Biochemist: What surface does this antibody Fv cover on its target, an Asp23/Gls24 family envelope stress response protein from Agrococcus?

The target: MTIPGRVSIEPRAIRSIVEAATAETFRTPAKGVRAKVHDDHGRLELEIATPYGGAEPLLGAAARGRDAVSARASELTGARFDRVRLRITSLTDIDDRRRVE

The starting Fv: VH: QVQLVQSGAEVKKPGSSVKVSCKASGYSLSIRRHSWVRQAPGQGLEYLGYILAILDTLNYNEKFKGRVTITADKSTSTAYMELSSLRSEDTAVYYCARMTLSSAAAHEKDVWGQGTMVTVSS VL: DVVMTQSPLSLPVTLGQPASISCRSSQSLLDSDGNNALNWFQQRPGQSPRRLIYKASNRDSGVPDRFSGSGSGTDFTLKISRVEAEDVGVYYCMQALQLPLTFGQGTKLEIK

This is the structural model for those sequences.
Amino acid sequence: MTIPGRVSIEPRAIRSIVEAATAETFRTPAKGVRAKVHDDHGRLELEIATPYGGAEPLLGAAARGRDAVSARASELTGARFDRVRLRITSLTDIDDRRRVE
Amino acid sequence: QVQLVQSGAEVKKPGSSVKVSCKASGYSLSIRRHSWVRQAPGQGLEYLGYILAILDTLNYNEKFKGRVTITADKSTSTAYMELSSLRSEDTAVYYCARMTLSSAAAHEKDVWGQGTMVTVSS
Amino acid sequence: DVVMTQSPLSLPVTLGQPASISCRSSQSLLDSDGNNALNWFQQRPGQSPRRLIYKASNRDSGVPDRFSGSGSGTDFTLKISRVEAEDVGVYYCMQALQLPLTFGQGTKLEIK
């Protein structure tokens, strides 16, 4: 164990971490991010719904972003996530506010 | 750009306290562990502790039990380390560093502050 | 605490020649996933430490491929295949298996 003294992590704490990491990765406010943690026969799974506020092409950014969030969550919680599902709910590009002209 | 910037050098008397700041830029401070490491002149590296602000999780090296206090201010993206009851052997460069602790995110590069020299002399 | 022991502590090397630094831990550094929780750091004169190698053998991006790490369990080695002038500094191993994080004493590499 690389984090001695840690006893357990509540699902609410896991969701909070995943939501914050997702917000950073997908460049969107955390309030628009929803995360759910499921225990499927002892295997932890994440479901993430998030807007995307970045400028990179969506498909590649989503795949890389999902992996980055999973790695961050595992680092912080010590938990292993066997499946991470990601859904992009909307596109909110910071540059869109400037392209009206 | 990703960086950690620390407060300036300090000269302190024995028995006093020092508080070093470490401001993070280019990433979210709250979802990463920030560690404190010191280096006495001509000596090696010594771990003091870490903070993980999103969970309010702290770890202190028991060698410094009761003398080290690590905090963070999320609104200013700044971590702090305070060392009390200073002794001459506490003279060192104090570093803050973002370091991963597990294999899951080990590929993420470490980030180190520039170091803060603390000199304890009578 | 896990004790990390480096050798040699001083390593004068002729420019262009290989260098090898040993690190031994007082207990196995294999984690539950089978990874070695062992990192190598370089500290150039007057600079902060910089990680070179993580999980015993993985180079960080931007680290020249003349640096390589190997070993498992309790015995680890950092090798520089051809030492360059910019490689001068102190090298530390660090275990990340358990808290407190602990470092080796350091190996000072100098060009002779």
């Amino acid at each position: 164990m690389t984090i001695p003294g840690r006893v357990s992590i509540e699902p609410r704490a896991i969701r909070s971490i995943v939501e914050a990491a997702t917000a950073e990765t997908f460049r969107t406010p955390a309030k628009g991010v929803r995360a759910k943690v499921h225990d499927d026969h002892g295997r932890l799974e994440l479901e993430i719904a998030t807007p995307y506020g970045g400028a990179e092409p969506l498909l590649g950014a989503a795949a890389r972003g999902r992996d980055a969030v999973s790695a961050r969550a595992s680092e912080l919680t010590g938990a292993r996530f066997d499946r991470v599902r990601l859904r992009i709910t909307s596109l909110t590009d910071i540059d869109d506010r400037r392209r009206v002209e | 750009q990703v960086q950690l910037v620390q407060s300036g050098a300090e000269v302190k008397k024995p028995g006093s306290s020092v508080k070093v700041s470490c401001k993070a830029s280019g990433y979210s401070l709250s979802i990463r562990r920030h560690s404190w490491v010191r280096q006495a002149p001509g000596q090696g590296l010594e771990y003091l502790g870490y903070i993980l602000a999103i969970l309010d999780t702290l770890n202190y090296n028991e060698k410094f039990k009761g003398r080290v206090t690590i905090t963070a201010d999320k609104s200013t993206s700044t971590a702090y380390m305070e060392l009390s009851s200073l002794r001459s052997e506490d003279t060192a460069v104090y570093y803050c560093a973002r370091m991963t602790l597990s294999s899951a995110a080990a590929h993420e590069k470490d980030v180190w502050g520039q170091g803060t020299m603390v000199t304890v002399s009578s | 605490d896990v004790v990390m022991t480096q050798s040699p502590l001083s390593l004068p090397v002729t420019l262009g020649q290989p260098a090898s630094i040993s690190c031994r831990s007082s207990q196995s550094l294999l984690d539950s996933d089978g990874n070695n929780a062992l990192n190598w750091f370089q500290q150039r004169p007057g600079q902060s430490p910089r990680r070179l190698i993580y999980k015993a053998s993985n180079r960080d991006s931007g680290v020249p491929d003349r640096f390589s790490g190997s070993g498992s369990g309790t015995d680890f080695t950092l090798k520089i295949s051809r030492v360059e002038a910019e490689d001068v500094g102190v090298y530390y191993c660090m275990q990340a298996l358990q808290l407190p994080l602990t470092f080796g004493q350091g190996t000072k590499l100098e060009i002779k």

Structural biologist: Two helical stretches, A13 to E24 and A71 to L76, plus the N-terminal tail. Numbering is sequential along each chain, not by an antibody scheme. All structures and binding effects here are computed and would need experimental confirmation.

Biochemist: Take A to I at heavy-chain position 104, where alanine grazes target A71 and S74. Does it bind more tightly than our starting baseline?

Structural biologist: No, less tightly, by prediction. No reliable pose emerges to explain why.

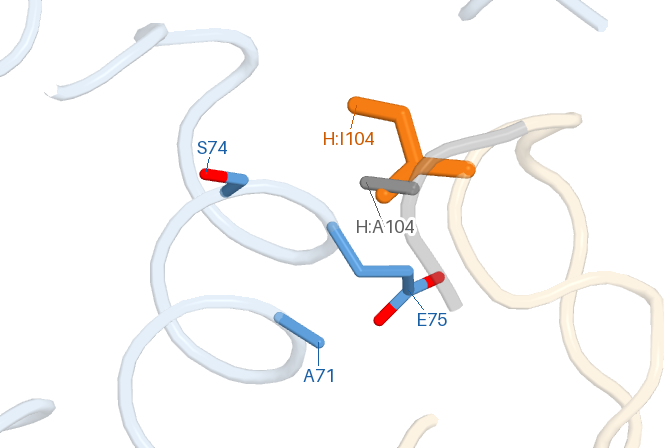
Heavy-chain A to I at position 104 with target A71, S74 and E75, showing the old side chain gray, the new orange and the target blue. Each close-up shows one of several predicted models, with close polar atoms joined by dashes; the discussion ignores those that don't recur across predictions.

Biochemist: Heavy-chain L55 rests against target I17. Claim: L to I at position 55 makes a better binder. Agree?

Structural biologist: Disagree; it is predicted to bind worse. Its placement is uncertain, but branching nearer the backbone may fit poorly.

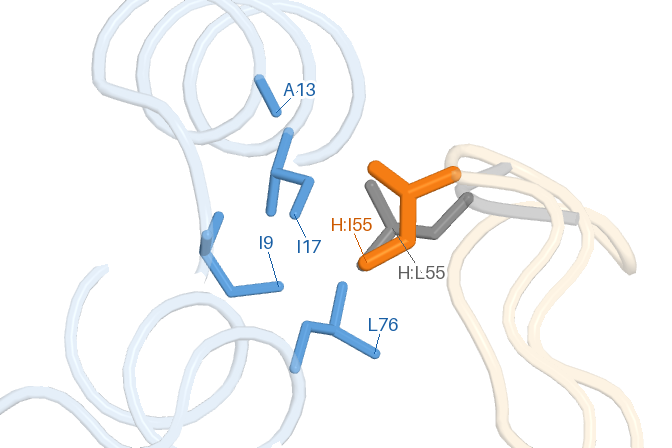
Heavy-chain L to I at position 55, with target I9, A13, I17 and L76.

Biochemist: The heavy-chain L101 backbone hydrogen-bonds to target E75. Does the design with L to Y at position 101 bind less well?

Structural biologist: Yes, far less well in the model. There is no dependable pose; perhaps the ring disturbs the loop.

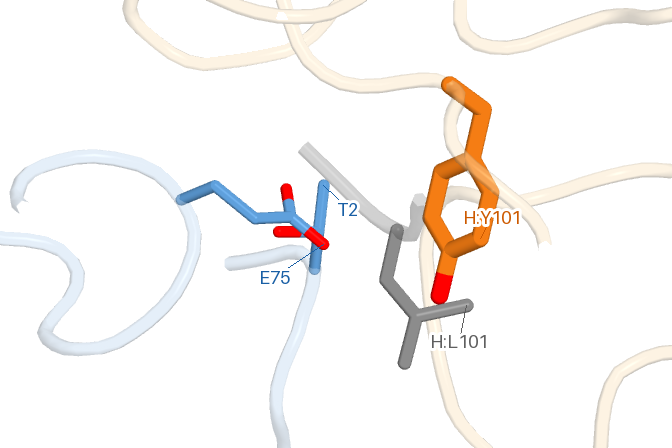
Heavy-chain L to Y at position 101, overlaid on the earlier pose, with target T2 and E75.

Biochemist: Light-chain Q98 brushes target T2. Does Q to Y at position 98 undermine binding?

Structural biologist: Yes, severely, as computed. The geometry is unresolved, and that faint contact doesn't explain the loss.

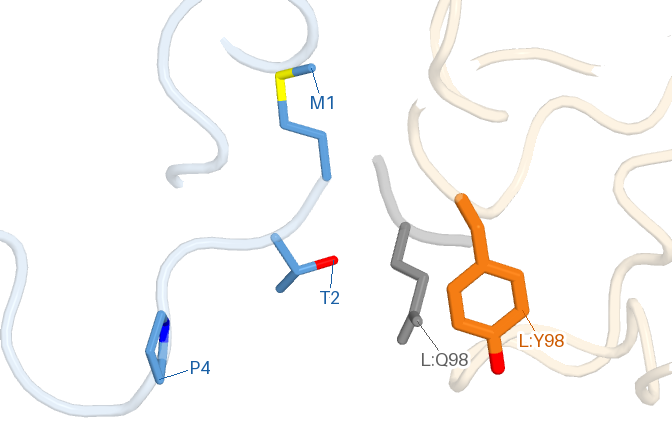
Light-chain Q to Y at position 98, with target M1, T2 and P4.

Biochemist: Heavy-chain I31 nestles against target A20, A21 and L76. Is the effect of I to Y at position 31 positive, negative or null?

Structural biologist: Strongly negative for predicted affinity. No trustworthy pose results, but this nonpolar patch probably lacks room for tyrosine.

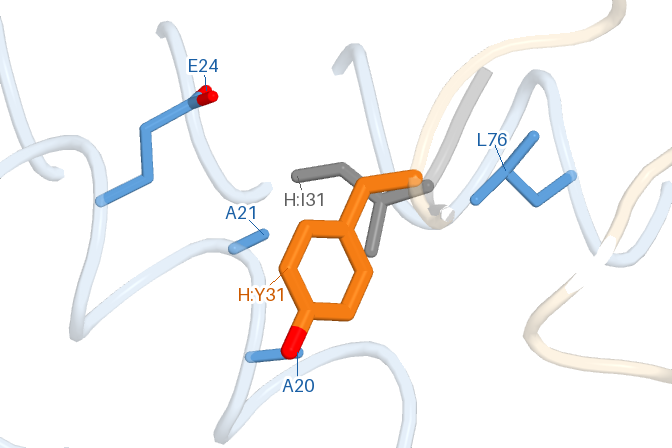
Heavy-chain I to Y at position 31, overlaid on the earlier pose, with target A20, A21, E24 and L76.

Biochemist: Heavy-chain S102 hydrogen-bonds to target E75 through both backbone and side chain. Does S to N at position 102 tighten binding?

Structural biologist: No, modelled binding weakens. The new contacts are unclear; the longer amide may not reproduce serine's geometry.

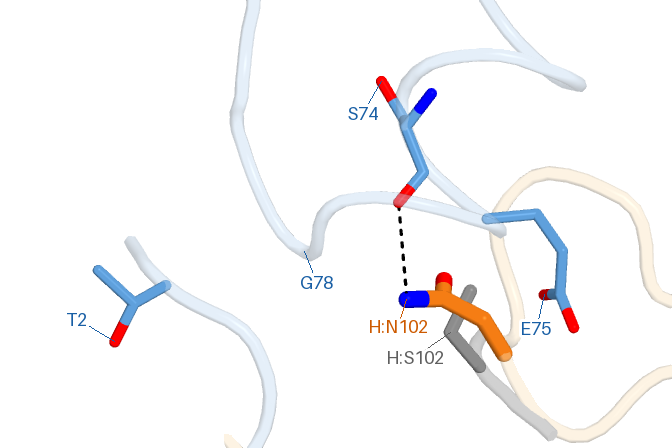
Heavy-chain S to N at position 102, with target T2, S74, E75 and G78.

Biochemist: Heavy-chain R33 forms a salt bridge with target E75 and hydrogen-bonds to its backbone. Suppose I claim R to Y at position 33 improves binding.

Structural biologist: Agreed, it is predicted to bind better and becomes the baseline. Tyrosine lies against target I3, and heavy-chain S28 gains packing against target E24, while heavy-chain residues 100 to 102 lose some contacts with E75. Nonpolar burial may outweigh a salt bridge that must compete with water.

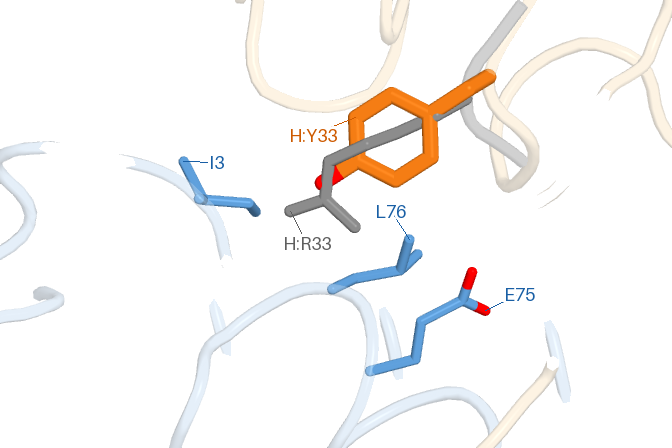
Heavy-chain R to Y at position 33, with target I3, E75 and L76.

Biochemist: Heavy-chain I54 now contacts target S16 and I17. Does I to L at position 54 weaken binding?

Structural biologist: Yes, in the prediction. Leucine keeps only I17, and the Fv shifts. Contacts appear elsewhere, including a salt bridge from light-chain D33 to target R80, but isoleucine's shape seems to matter more.

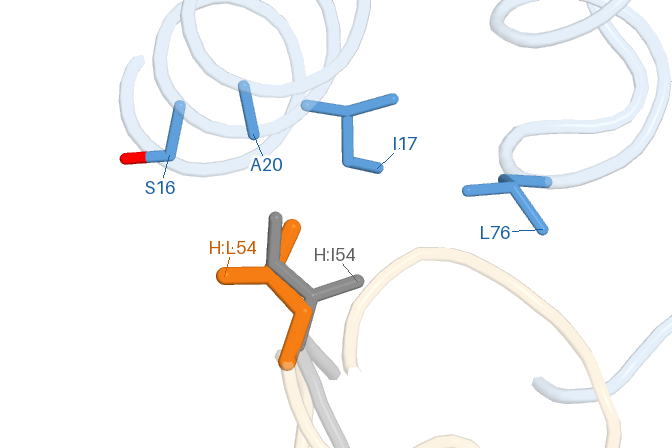
Heavy-chain I to L at position 54, with target S16, I17, A20 and L76.

Biochemist: Consider heavy-chain R to Y at position 32 with H to N at position 107. R32 forms a salt bridge with target E24 and lies against the target's like-charged R72; H107 has no stable contact. Does the pair undermine the baseline?

Structural biologist: No, computed binding keeps pace, and the baseline stays. In a shifted pose, Y32 hydrogen-bonds to E24 and touches both it and R72, while N107 stays unengaged. Relieved repulsion might offset the lost salt bridge, though the substitutions can't be separated.

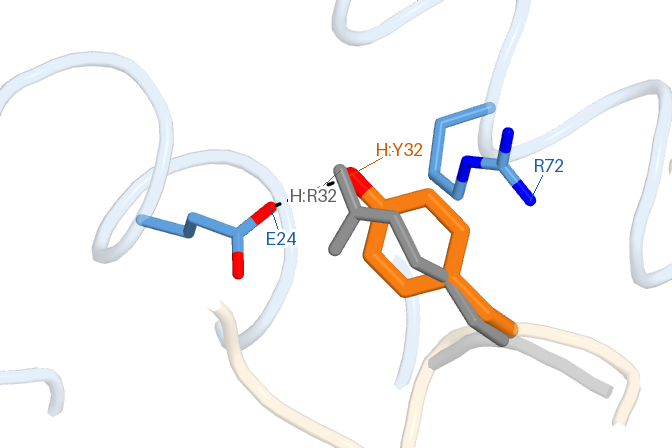
Heavy-chain R to Y at position 32, with target E24 and R72.

Biochemist: Heavy-chain A105 sits against target E75. Is A to L at position 105 positive, negative or null?

Structural biologist: Positive for predicted affinity, so it is carried forward. Leucine spans target A71, R72 and E75, although heavy-chain I31 loses target L76. It probably benefits from covering the hydrocarbon stems of those charged side chains.

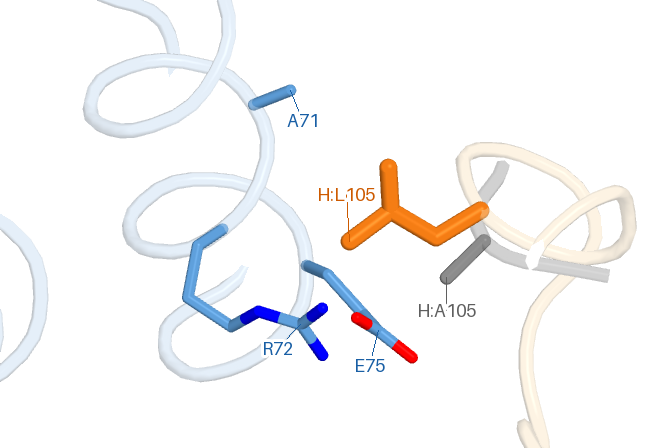
Heavy-chain A to L at position 105, with target A71, R72 and E75.

Biochemist: Heavy-chain T100 only skims target E75. Does the design with T to S at position 100 bind more tightly?

Structural biologist: No, about as tightly in the model, so threonine stays. Serine makes no lasting contact, suggesting the lost methyl contributes little.

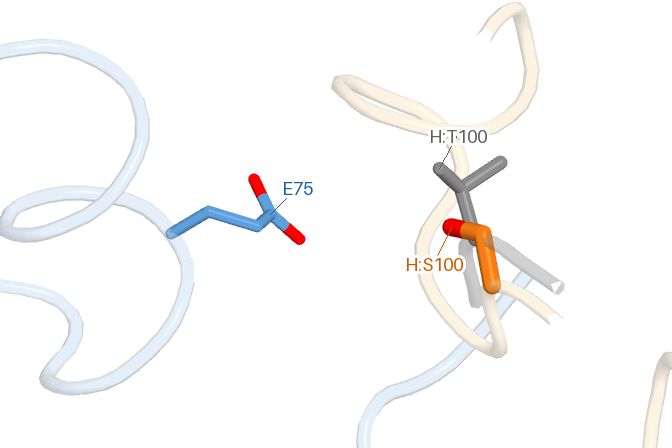
Heavy-chain T to S at position 100, with target E75.

Biochemist: Heavy-chain A104 has no consistent target contact in this baseline. Claim: A to I at position 104 improves binding here. Agree?

Structural biologist: Agree, it is expected to bind better and becomes the baseline. The pose shifts, and isoleucine meets target A71, S74 and E75. The same substitution hurts the starting design, so heavy-chain Y33, L105 or both presumably let the loop accommodate it.

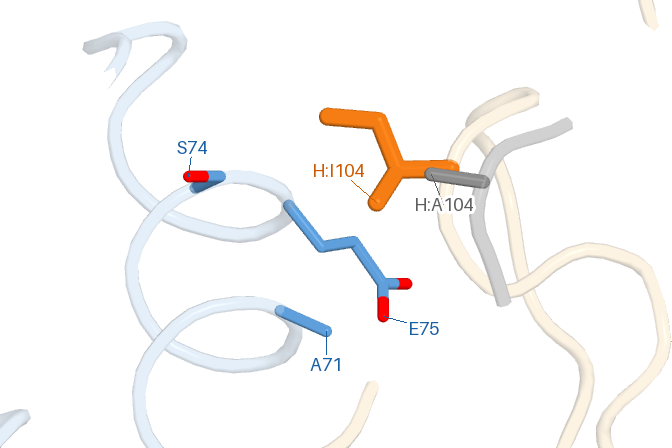
Heavy-chain A to I at position 104, with target A71, S74 and E75.

Biochemist: Heavy-chain Y27 hardly reaches target E24. Does Y to A at position 27 reduce binding?

Structural biologist: Yes, predicted binding falls sharply. Alanine also grazes E24, but the pose moves. Direct contacts don't explain the loss; the ring may brace CDR-H1.

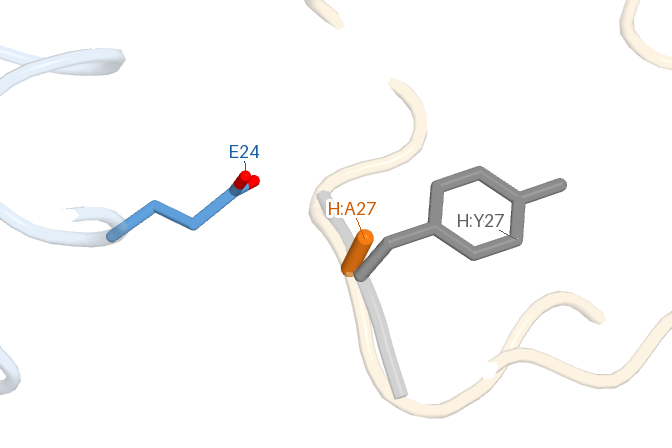
Heavy-chain Y to A at position 27, with target E24.

Biochemist: Take heavy-chain S to N at position 28 with T to Q at position 57. The S28 backbone hydrogen-bonds to target E24, while T57 has no regular target partner. Do they undermine the baseline?

Structural biologist: No, they are predicted to build on it, and both are kept. N28 retains the backbone bond and Q57 brushes target I3. Heavy-chain I54 gains target S16, while heavy-chain I31 loses target R72. The loops may settle better, but neither substitution can take sole credit.

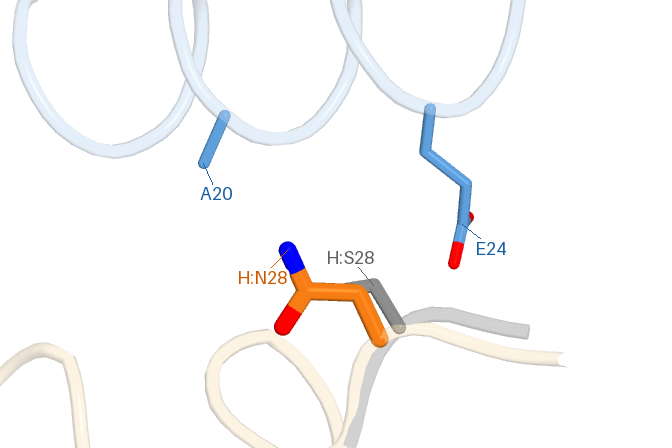
Heavy-chain S to N at position 28, with target A20 and E24.

Biochemist: Light-chain L99 now lacks a persistent target contact. Is L to T at position 99 positive, negative or null?

Structural biologist: Essentially null, as computed, so leucine stays. Threonine is also unengaged, which probably explains the tolerance.

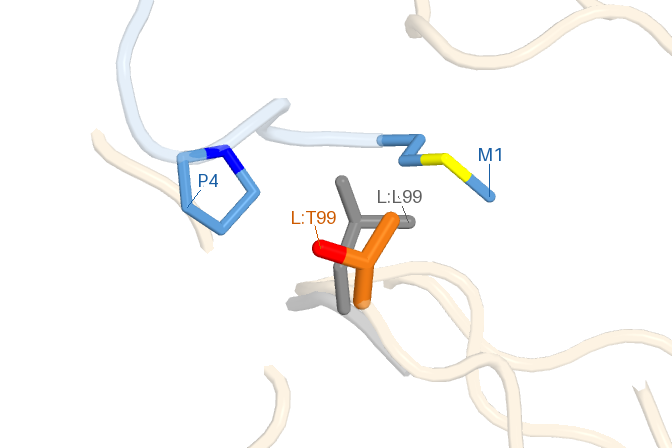
Light-chain L to T at position 99, with target M1 and P4.

Biochemist: Heavy-chain S102 still hydrogen-bonds to target E75. Does S to L at position 102 tighten binding?

Structural biologist: No, it loosens in the model. Leucine touches target I3 and E75, and backbone bonds to E75 appear, but the hydroxyl bond goes and heavy-chain I54 loses target S16. Since asparagine also fares worse, a small hydroxyl seems preferred.

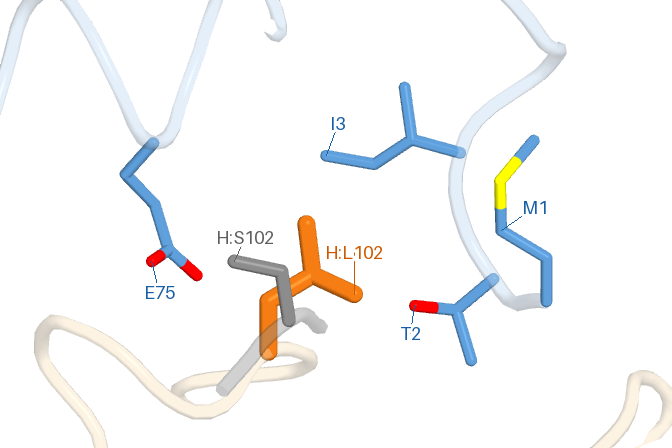
Heavy-chain S to L at position 102, with target M1, T2, I3 and E75.

Biochemist: Heavy-chain Y33 now leans on target L76. Does the design with Y to R at position 33 bind less well?

Structural biologist: Yes, less well, by prediction. Arginine restores the salt bridge to target E75 and hydrogen-bonds to the L76 backbone, yet aromatic packing again appears more valuable.

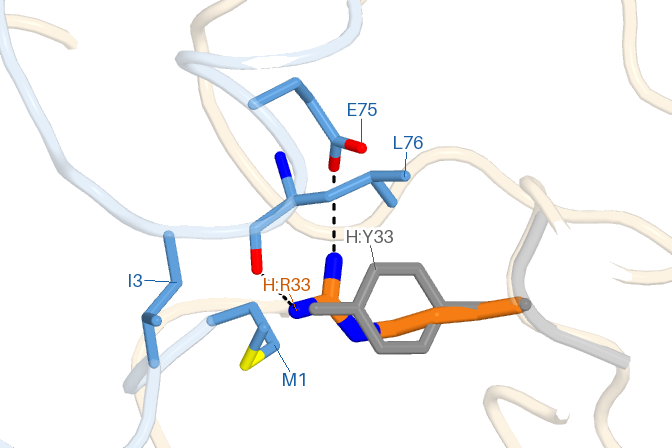
Heavy-chain Y to R at position 33, with target M1, I3, E75 and L76.

Biochemist: Which design is best overall?

Structural biologist: The one carrying heavy-chain N28, Y33, Q57, I104 and L105. It is predicted to bind far better than the start, with a confidently modelled interface.

Its sequence: VH: QVQLVQSGAEVKKPGSSVKVSCKASGYNLSIRYHSWVRQAPGQGLEYLGYILAILDQLNYNEKFKGRVTITADKSTSTAYMELSSLRSEDTAVYYCARMTLSSILAHEKDVWGQGTMVTVSS VL: DVVMTQSPLSLPVTLGQPASISCRSSQSLLDSDGNNALNWFQQRPGQSPRRLIYKASNRDSGVPDRFSGSGSGTDFTLKISRVEAEDVGVYYCMQALQLPLTFGQGTKLEIK

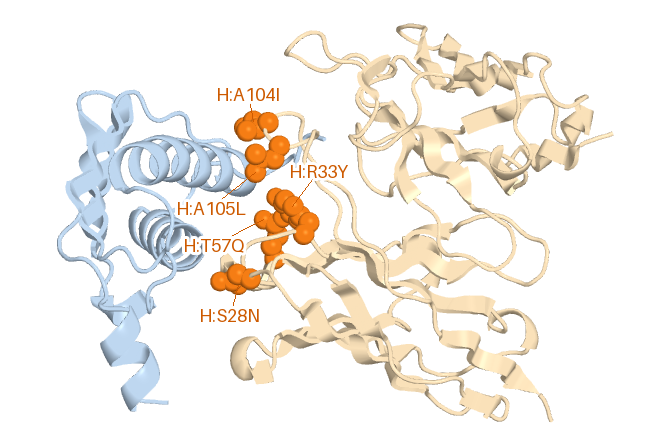
The final complex, with the target pale blue, the binder pale orange and side chains that differ from the start as orange spheres.

Biochemist: So what does this target want from a binder?

Structural biologist: The predictions favor closely fitted nonpolar packing. Heavy-chain I31 covers target A20 and A21, heavy-chain I54 and L55 cover target I17, and heavy-chain Y33 and L52 meet target L76. Heavy-chain L105 and I104 add aliphatic bulk around target A71 and E75, though I104 helps only in the design already carrying Y33 and L105.

Polar contacts complete the interface. Heavy-chain S102 offers target E75 a small hydroxyl, and heavy-chain R32 and E108 pair with target E24 and R72, respectively. Backbone bonds link heavy-chain N28 to target E24 and light-chain L97 to target T2.

The predictions also favor keeping the ring at heavy-chain 27 and serine at 102, avoiding tyrosine at heavy-chain 31 and 101 and light-chain 98, and never treating leucine and isoleucine as interchangeable at heavy-chain 54 and 55.